# Reading a minibinder's interface with a phosphoglycerate mutase family protein

How does a helical binder meet exposed backbone, aromatic rings and positive charge all at once? This site on a phosphoglycerate mutase family protein from Limosilactobacillus coleohominis poses that problem: a strand offers hydrogen bonds and lysines, while a nearby helix ends in tyrosines and a loop.

Target sequence: MITMAKLYLVRHGETFLNKLGRMQGQIDSFLTLRGHAQAHQVGKSMQDINFTKIFSSDLGRAVQTTRDIIEELHLENLPYITNSDIREVNFGSFDGLPCDDVWSMITRSTPYEDQNDIIKHGGMEEVRSLMLTKDENKYAESYREITDRWKHFVHRLEPLREADNVLIVSHGTFIRTISEYYGANVAGKDNVPLNGGVTIFNMNQSIVSLKKYNVLLK

Starting binder: KEKFSEEEKKEALKKVRKALKKIVKRFLRFGIPEDEIEEQIRLQTINLMEDQVEENPSLEFDEKDVKEVAKDGVKAYYKFKKEEEKK

Structure prediction before any mutation:
């Protein structure tokens, strides 16, 4: 049995744009009352974890979620660092649009029915490629850009001790993408990251491996 | 009771090997560096075994179990890689 540092990636709580079914990448909205409840609940589910470091995306919804978790776990004395490398995927010109309209536009003239169909056949890389192709302004992030900024963030975590437990609050599509990169099956409706869902990685020096994807802890 | 425990371990190892094979096949699609592949497979083997222990706490896996399953994972990775290179 090898003791390794653990990274606990949490998708932020429900936001108003989530509730309205709108694309939310770099655009931001506040947590709903349910979103705050989700943040407190995921914090409570992690009460037996001795966190040593706290990071989040610098987007407001991640910061709000992190503050709720810190309050629930009484972690006010730990350093908390925001970092833009763990932001949500940039959806370019699609940000703020209704999700159903976006996926209709992206799948038009393709054999795919929806986002999950794209993921099933071509993975997160195909989804990012198609979105970038359809984005007139070409701001949408590529798969490589997402994985590169994750690797950059991992280097910023170094060095970690074997006893370190790191809380990281980030975003659904970002977590889904990097989890697939490390071998997770992310295809299908049942594998969409949940608000307050937790993804756990082990980290040994600079090597990261996926332990659990998108679970609700008890 | 010991016979059931060995049967349960055999079944758990079968599940671990099956899941590991899928994971290593996905490594070919994603940019995991070649010099990290063996360690990634070893770590995934450990993670998968820990999942089995969480499901059935009576299961025990030692370093020999990890080494044997990981070795098979590495073989599978290079077999898939050779098949991909023939295309």
């Amino acid at each position: 049995m090898i003791t390794m540092a653990k990274l606990y990636l949490v998708r932020h709580g429900e936001t108003f744009l989530n509730k309205l079914g709108r694309m939310q990448g770099q655009i931001d909205s506040f947590l709903t009352l349910r979103g705050h409840a989700q943040a407190h609940q995921v914090g409570k589910s992690m009460q037996d974890i001795n966190f040593t470091k706290i990071f989040s995306s610098d987007l407001g919804r991640a910061v709000q979620t992190t503050r709720d978790i810190i309050e629930e776990l009484h972690l006010e004395n730990l350093p908390y660092i925001t970092n833009s490398d763990i932001r949500e995927v940039n959806f370019g010109s699609f940000d703020g649009l209704p999700c159903d309209d976006v996926w209709s536009m992206i799948t038009r003239s393709t054999p795919y029915e929806d986002q999950n169909d794209i993921i099933k056949h071509g993975g997160m890389e195909e989804v990012r490629s198609l979105m970038l192709t359809k984005d007139e302004n070409k701001y949408a992030e590529s798969y490589r850009e997402i994985t590169d900024r994750w690797k950059h963030f991992v280097h910023r975590l170094e060095p970690l001790r074997e006893a370190d437990n790191v809380l990281i609050v980030s975003h659904g599509t970002f977590i889904r993408t990097i989890s697939e990169y490390y071998g997770a099956n992310v295809a299908g409706k049942d594998n969409v990251p949940l608000n307050g869902g937790v993804t756990i990685f082990n980290m040994n020096q600079s090597i990261v491996s996926l332990k659990k994807y998108n679970v609700l802890l008890k | 009771k010991e016979k059931f425990s060995e049967e349960e371990k055999k079944e758990a190892l079968k599940k671990v090997r099956k899941a590991l094979k899928k994971i290593v096949k996905r490594f070919l699609r994603f940019g995991i560096p070649e010099d990290e592949i063996e360690e990634q497979i070893r770590l995934q083997t450990i993670n998968l075994m820990e999942d089995q222990v969480e499901e059935n706490p009576s299961l025990e896996f030692d370093e020999k179990d990890v080494k044997e399953v990981a070795k098979d994972g590495v073989k599978a990775y290079y077999k898939f890689k050779k098949e991909e290179e023939k295309k």

Every structure here, and every verdict on whether binding improves, suffers or holds steady, is computed rather than measured. Each round makes one substitution in the template, the best design so far. Residues belong to the binder unless marked as the target's.

## The target's strand and neighboring loop

Round 1. What does N47A do to the binder's second helix?

Result: The variant is predicted to bind more weakly. N47 hydrogen-bonds to the target's N202, S209 and L210 backbone. Alanine's methyl group cannot do this, a likely cause, though the variant's position on the target is uncertain.

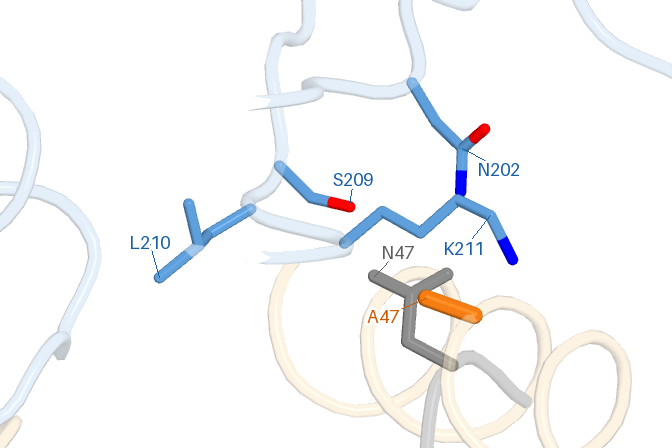
N47A beside target N202, S209, L210 and K211, with the old side chain gray, the new one orange and target residues blue. Here and below, any dashes link polar atoms that lie close in one sampled model; a bond that most other predictions lack is treated as absent in the text.

Round 2. How does R26F fare in the first helix?

Result: Predicted binding is far weaker. R26 lies along the target's G183 and A184, hydrogen-bonding to the glycine's backbone. Phenylalanine has no side-chain donor, and no reliable placement shows what it does instead.

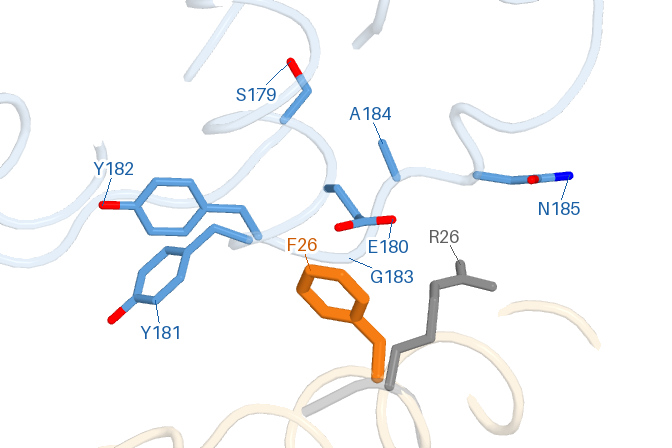
R26F laid onto the earlier pose, with target residues S179 through N185.

Round 3. What about a smaller, aliphatic side chain, R26L?

Result: This too is predicted to bind far more weakly, again without a dependable arrangement. Both hydrophobic replacements give up arginine's charge and hydrogen bond, suggesting that its polar tip matters.

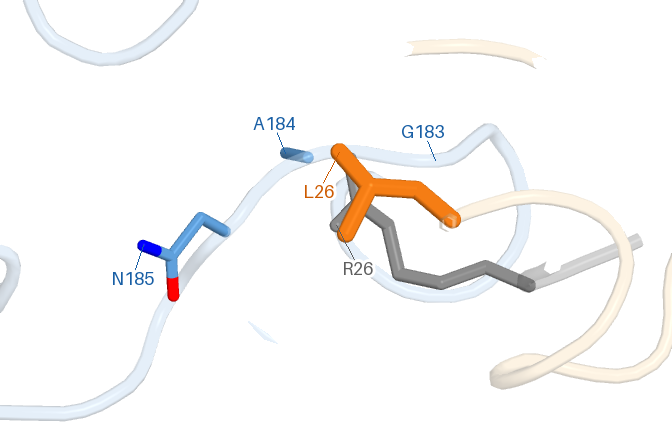
R26L beside target G183, A184 and N185.

Round 4. What happens when E50Y trades an acid for a ring?

Result: The design is expected to bind far more weakly. E50 touches target M1 and forms a salt bridge with target K211. Losing that charge pair may be responsible, but the new complex is too uncertain to tell.

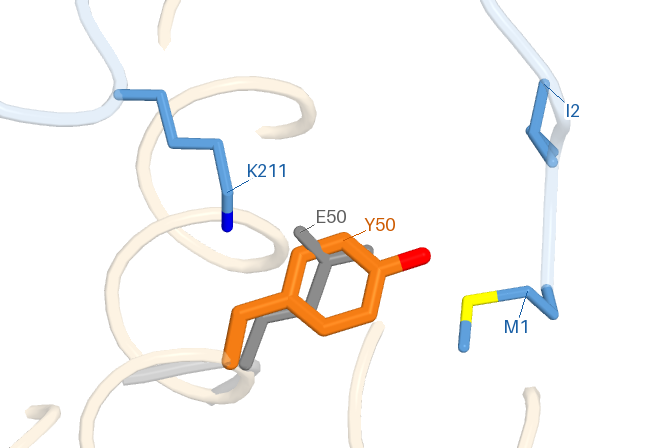
E50Y laid onto the earlier pose, near target M1, I2 and K211.

Round 5. And the shorter, neutral side chain of E39N?

Result: Far weaker binding is predicted, so the starting design remains the template. E39 simply rests against target I207, and the variant cannot be placed reliably. The contacts do not explain so large a loss.

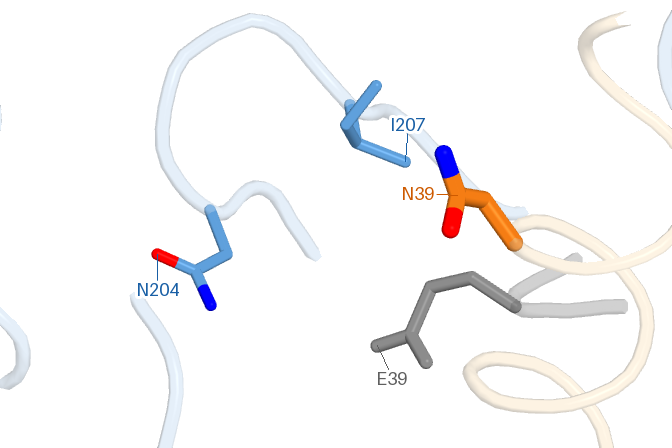
E39N beside target N204 and I207.

## The tyrosine patch

Round 6. What follows when F30G removes a side chain altogether?

Result: The variant is predicted to bind far more tightly and becomes the template. F30 lies against target E180 and Y181, whereas glycine only grazes target Y143 and Y181. Now F27 reaches target Y182 and R29 reaches target G122, although some second-helix contacts disappear. Removing the ring plausibly lets the first helix settle closer.

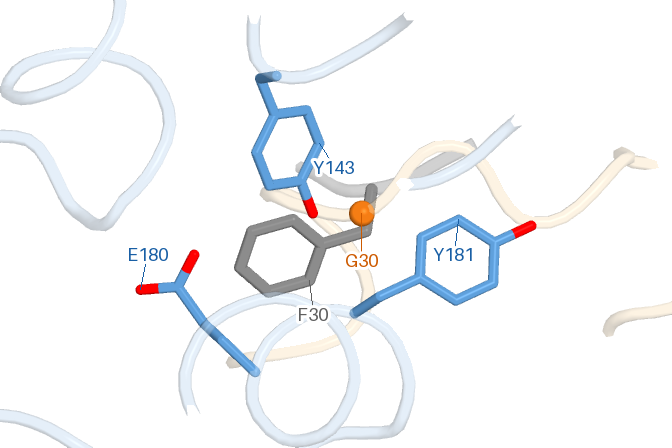
F30G beside target Y143, E180 and Y181.

## The rim of the interface

Round 7. What does E54F change?

Result: Predicted binding is about the same, and the template keeps glutamate. Its salt bridge to target K211 goes, and phenylalanine finds no lasting partner. That bridge appears dispensable, though new contacts elsewhere may compensate.

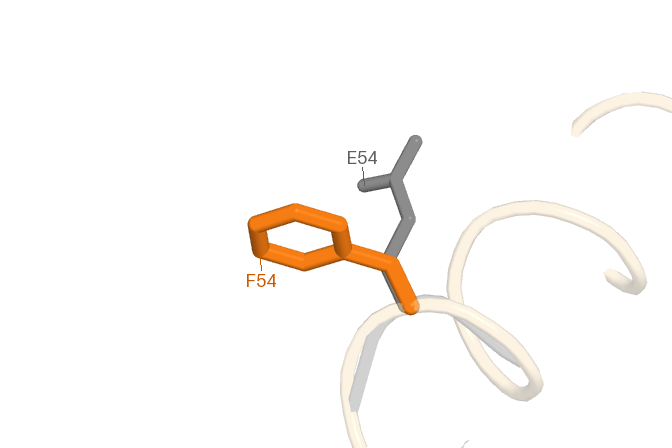
E54F, with the old binder laid onto the new pose.

Round 8. How does M49L, one hydrophobic residue for another, turn out?

Result: Tighter binding is predicted, and L49 joins the template. Methionine only brushes target M1, while leucine nestles against it, perhaps because its branched shape fits better. I32 also regains contact with target Y182, and N47's backbone hydrogen-bonds to target K211.

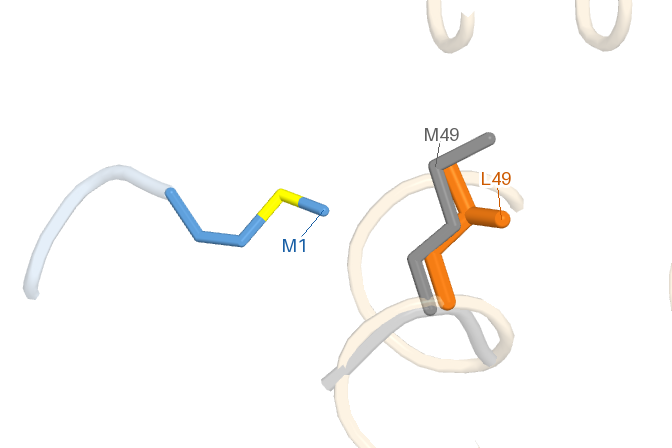
M49L beside target M1.

Round 9. Back in the first helix, what comes of R29T?

Result: It is predicted to bind far more weakly. In this template R29 leans on target G123, while threonine keeps no stable contact. It is probably too short, and its beta branching also suits helices less well.

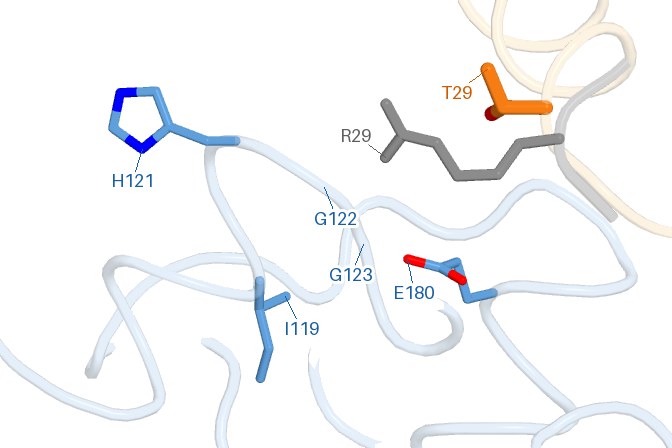
R29T near target I119, H121, G122, G123 and E180.

## Along the second helix

Round 10. What is the effect of Q40V?

Result: Binding is computed to weaken. Q40 hydrogen-bonds to the backbone of target V208, whereas valine merely skims target I207 through S209. Exposed strand backbone seems to favor a polar partner long enough to reach it.

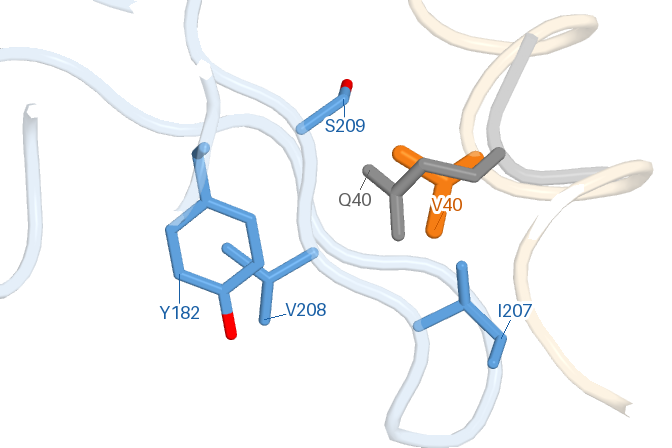
Q40V near target Y182, I207, V208 and S209.

Round 11. Suppose N47F puts a ring against the strand?

Result: The model predicts weaker binding. Phenylalanine spreads across target M4, N202 and S209 through K211, but asparagine's hydrogen bonds vanish. With both alanine and phenylalanine losing ground, those bonds appear to matter more than size.

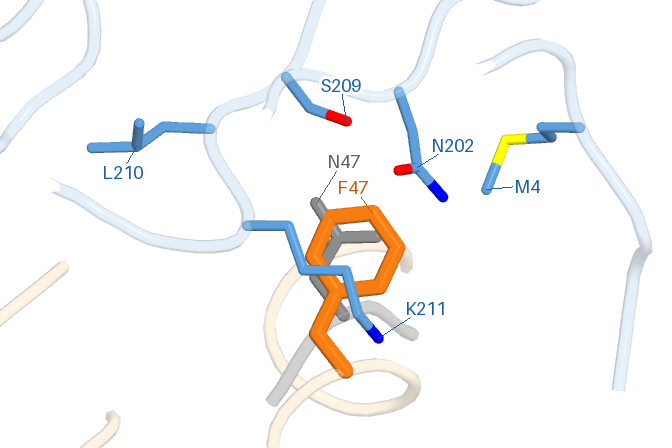
N47F beside target M4, N202, S209, L210 and K211.

Round 12. What does moving a methyl branch, I46L, do?

Result: This isomer is predicted to bind far more weakly. I46 sits against target M1, while leucine scarcely reaches target M1 and I2. F61 also loses contact with that methionine, suggesting that packing here depends on exact shape.

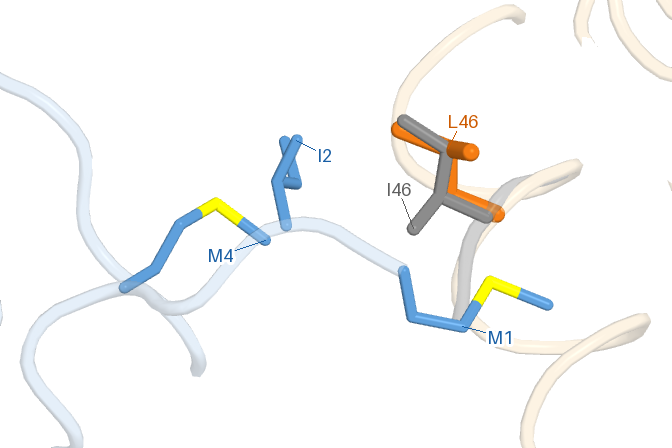
I46L near target M1, I2 and M4.

## The binder's first helix and loop at the tyrosines

Round 13. How does the loop respond to I32V?

Result: Much weaker binding is expected. I32 contacts target Y181 and Y182, but valine retains only a glancing touch on the former. Isoleucine's extra carbon probably supplies the reach to those rings.

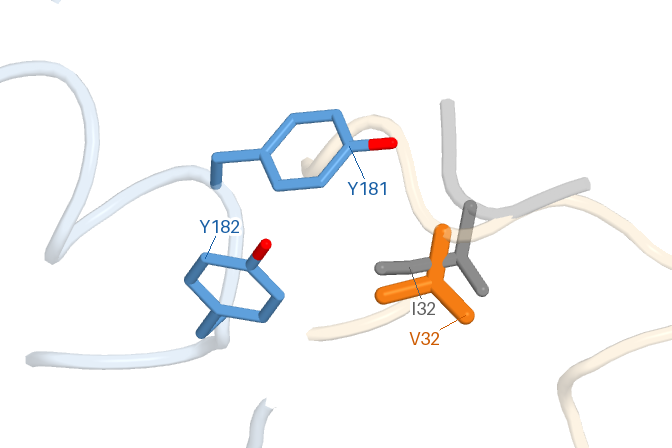
I32V beside target Y181 and Y182.

Round 14. And next door, P33L?

Result: The variant is predicted to bind far more weakly. Proline hardly meets target Y181, and leucine has no persistent partner, so direct contacts explain little. I32 loses target Y182, hinting that proline's rigidity positions the loop.

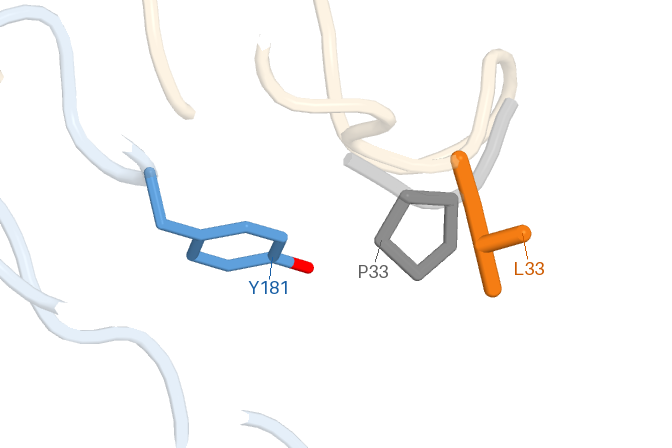
P33L near target Y181.

Round 15. What happens with a polar ring, G30H?

Result: Predicted binding falls sharply. Where glycine makes little contact, histidine presses on target E180 and Y181 and hydrogen-bonds to the target's Y143 and E180 backbone. Yet R29 loses target G123 and L43 loses target N204, so local gains may cost the overall fit.

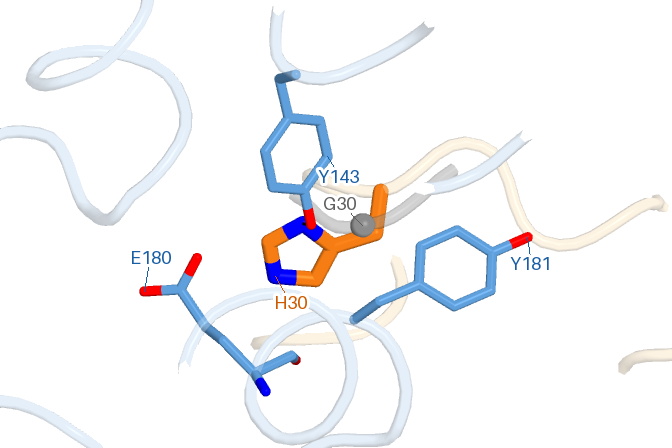
G30H beside target Y143, E180 and Y181.

Round 16. How does the original ring, G30F, behave in this template?

Result: It is predicted to bind far more weakly. Phenylalanine recovers its contacts with target E180 and Y181, while R29 and L43 lose the same partners as with histidine. Bulk is the likely shared problem, and G30 stays.

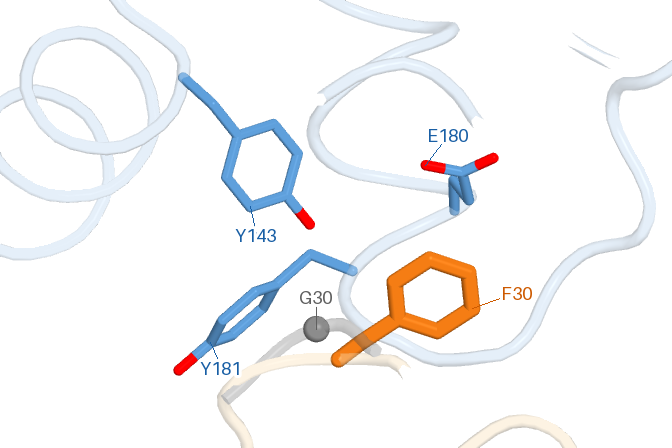
G30F beside target Y143, E180 and Y181.

Round 17. What does adding a hydroxyl through F27Y do?

Result: The design is predicted to bind more tightly and becomes the template. Either ring rests on target Y182 and G183, with no hydrogen bond to the target seen for the hydroxyl. I23 gains target G183 and L43 gains target M4, while I32 and F61 lose contacts. A subtle repositioning may help, but the cause is unclear.

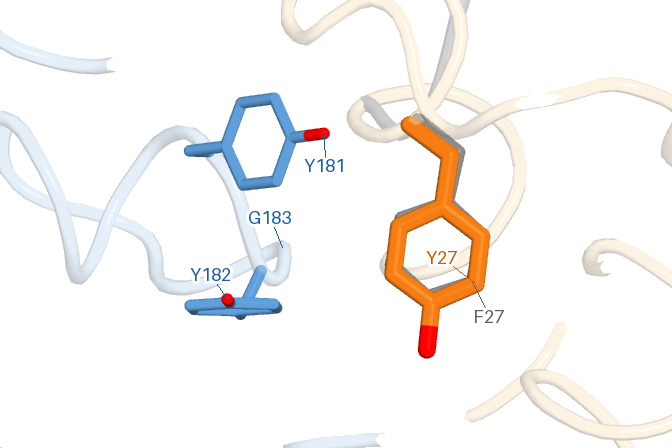
F27Y beside target Y181, Y182 and G183.

## The target's lysines

Round 18. How does D51W fare?

Result: Far weaker binding is predicted, and the template keeps aspartate. D51 forms salt bridges with target K211 and K212, while tryptophan only lies against the latter. Added surface apparently cannot replace complementary charge here.

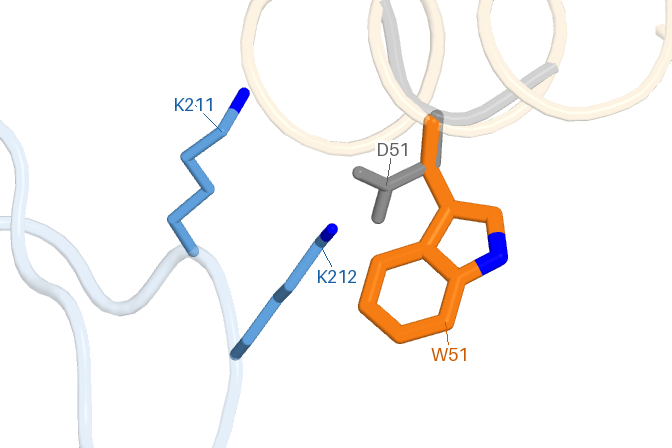
D51W beside target K211 and K212.

## The whole interface

The best design carries F30G, M49L and F27Y. It is predicted to bind far more tightly than the start, with a confidently modelled interface.

Final binder: KEKFSEEEKKEALKKVRKALKKIVKRYLRGGIPEDEIEEQIRLQTINLLEDQVEENPSLEFDEKDVKEVAKDGVKAYYKFKKEEEKK

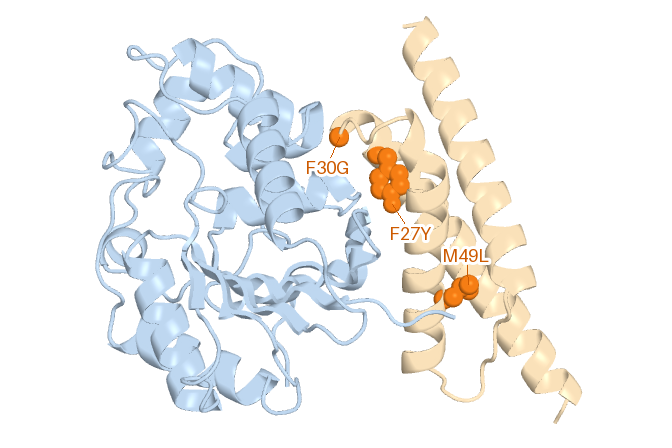
The final complex, with the target pale blue, the binder pale orange and side chains that differ from the start as orange spheres.

What does this target want from a binder? The predictions favor polar partners for its exposed backbone: arginine at binder position 26, and amides at 40 and 47. Q44 makes a similar bond but is untested. They favor acids at 50 and 51 facing the target's lysines, and glutamate at 39 for less obvious reasons, while position 54 looks more tolerant.

For packing, they prefer I46 and L49 around target M1, Y27 and I32 at the target's tyrosines, P33 in the loop, and a long R29 reaching toward target G123. They disfavor trading the key polar groups for hydrophobic ones, shortening or reshaping those isoleucines, and placing a ring at position 30, where glycine seems to leave room for the rest of the binder to fit.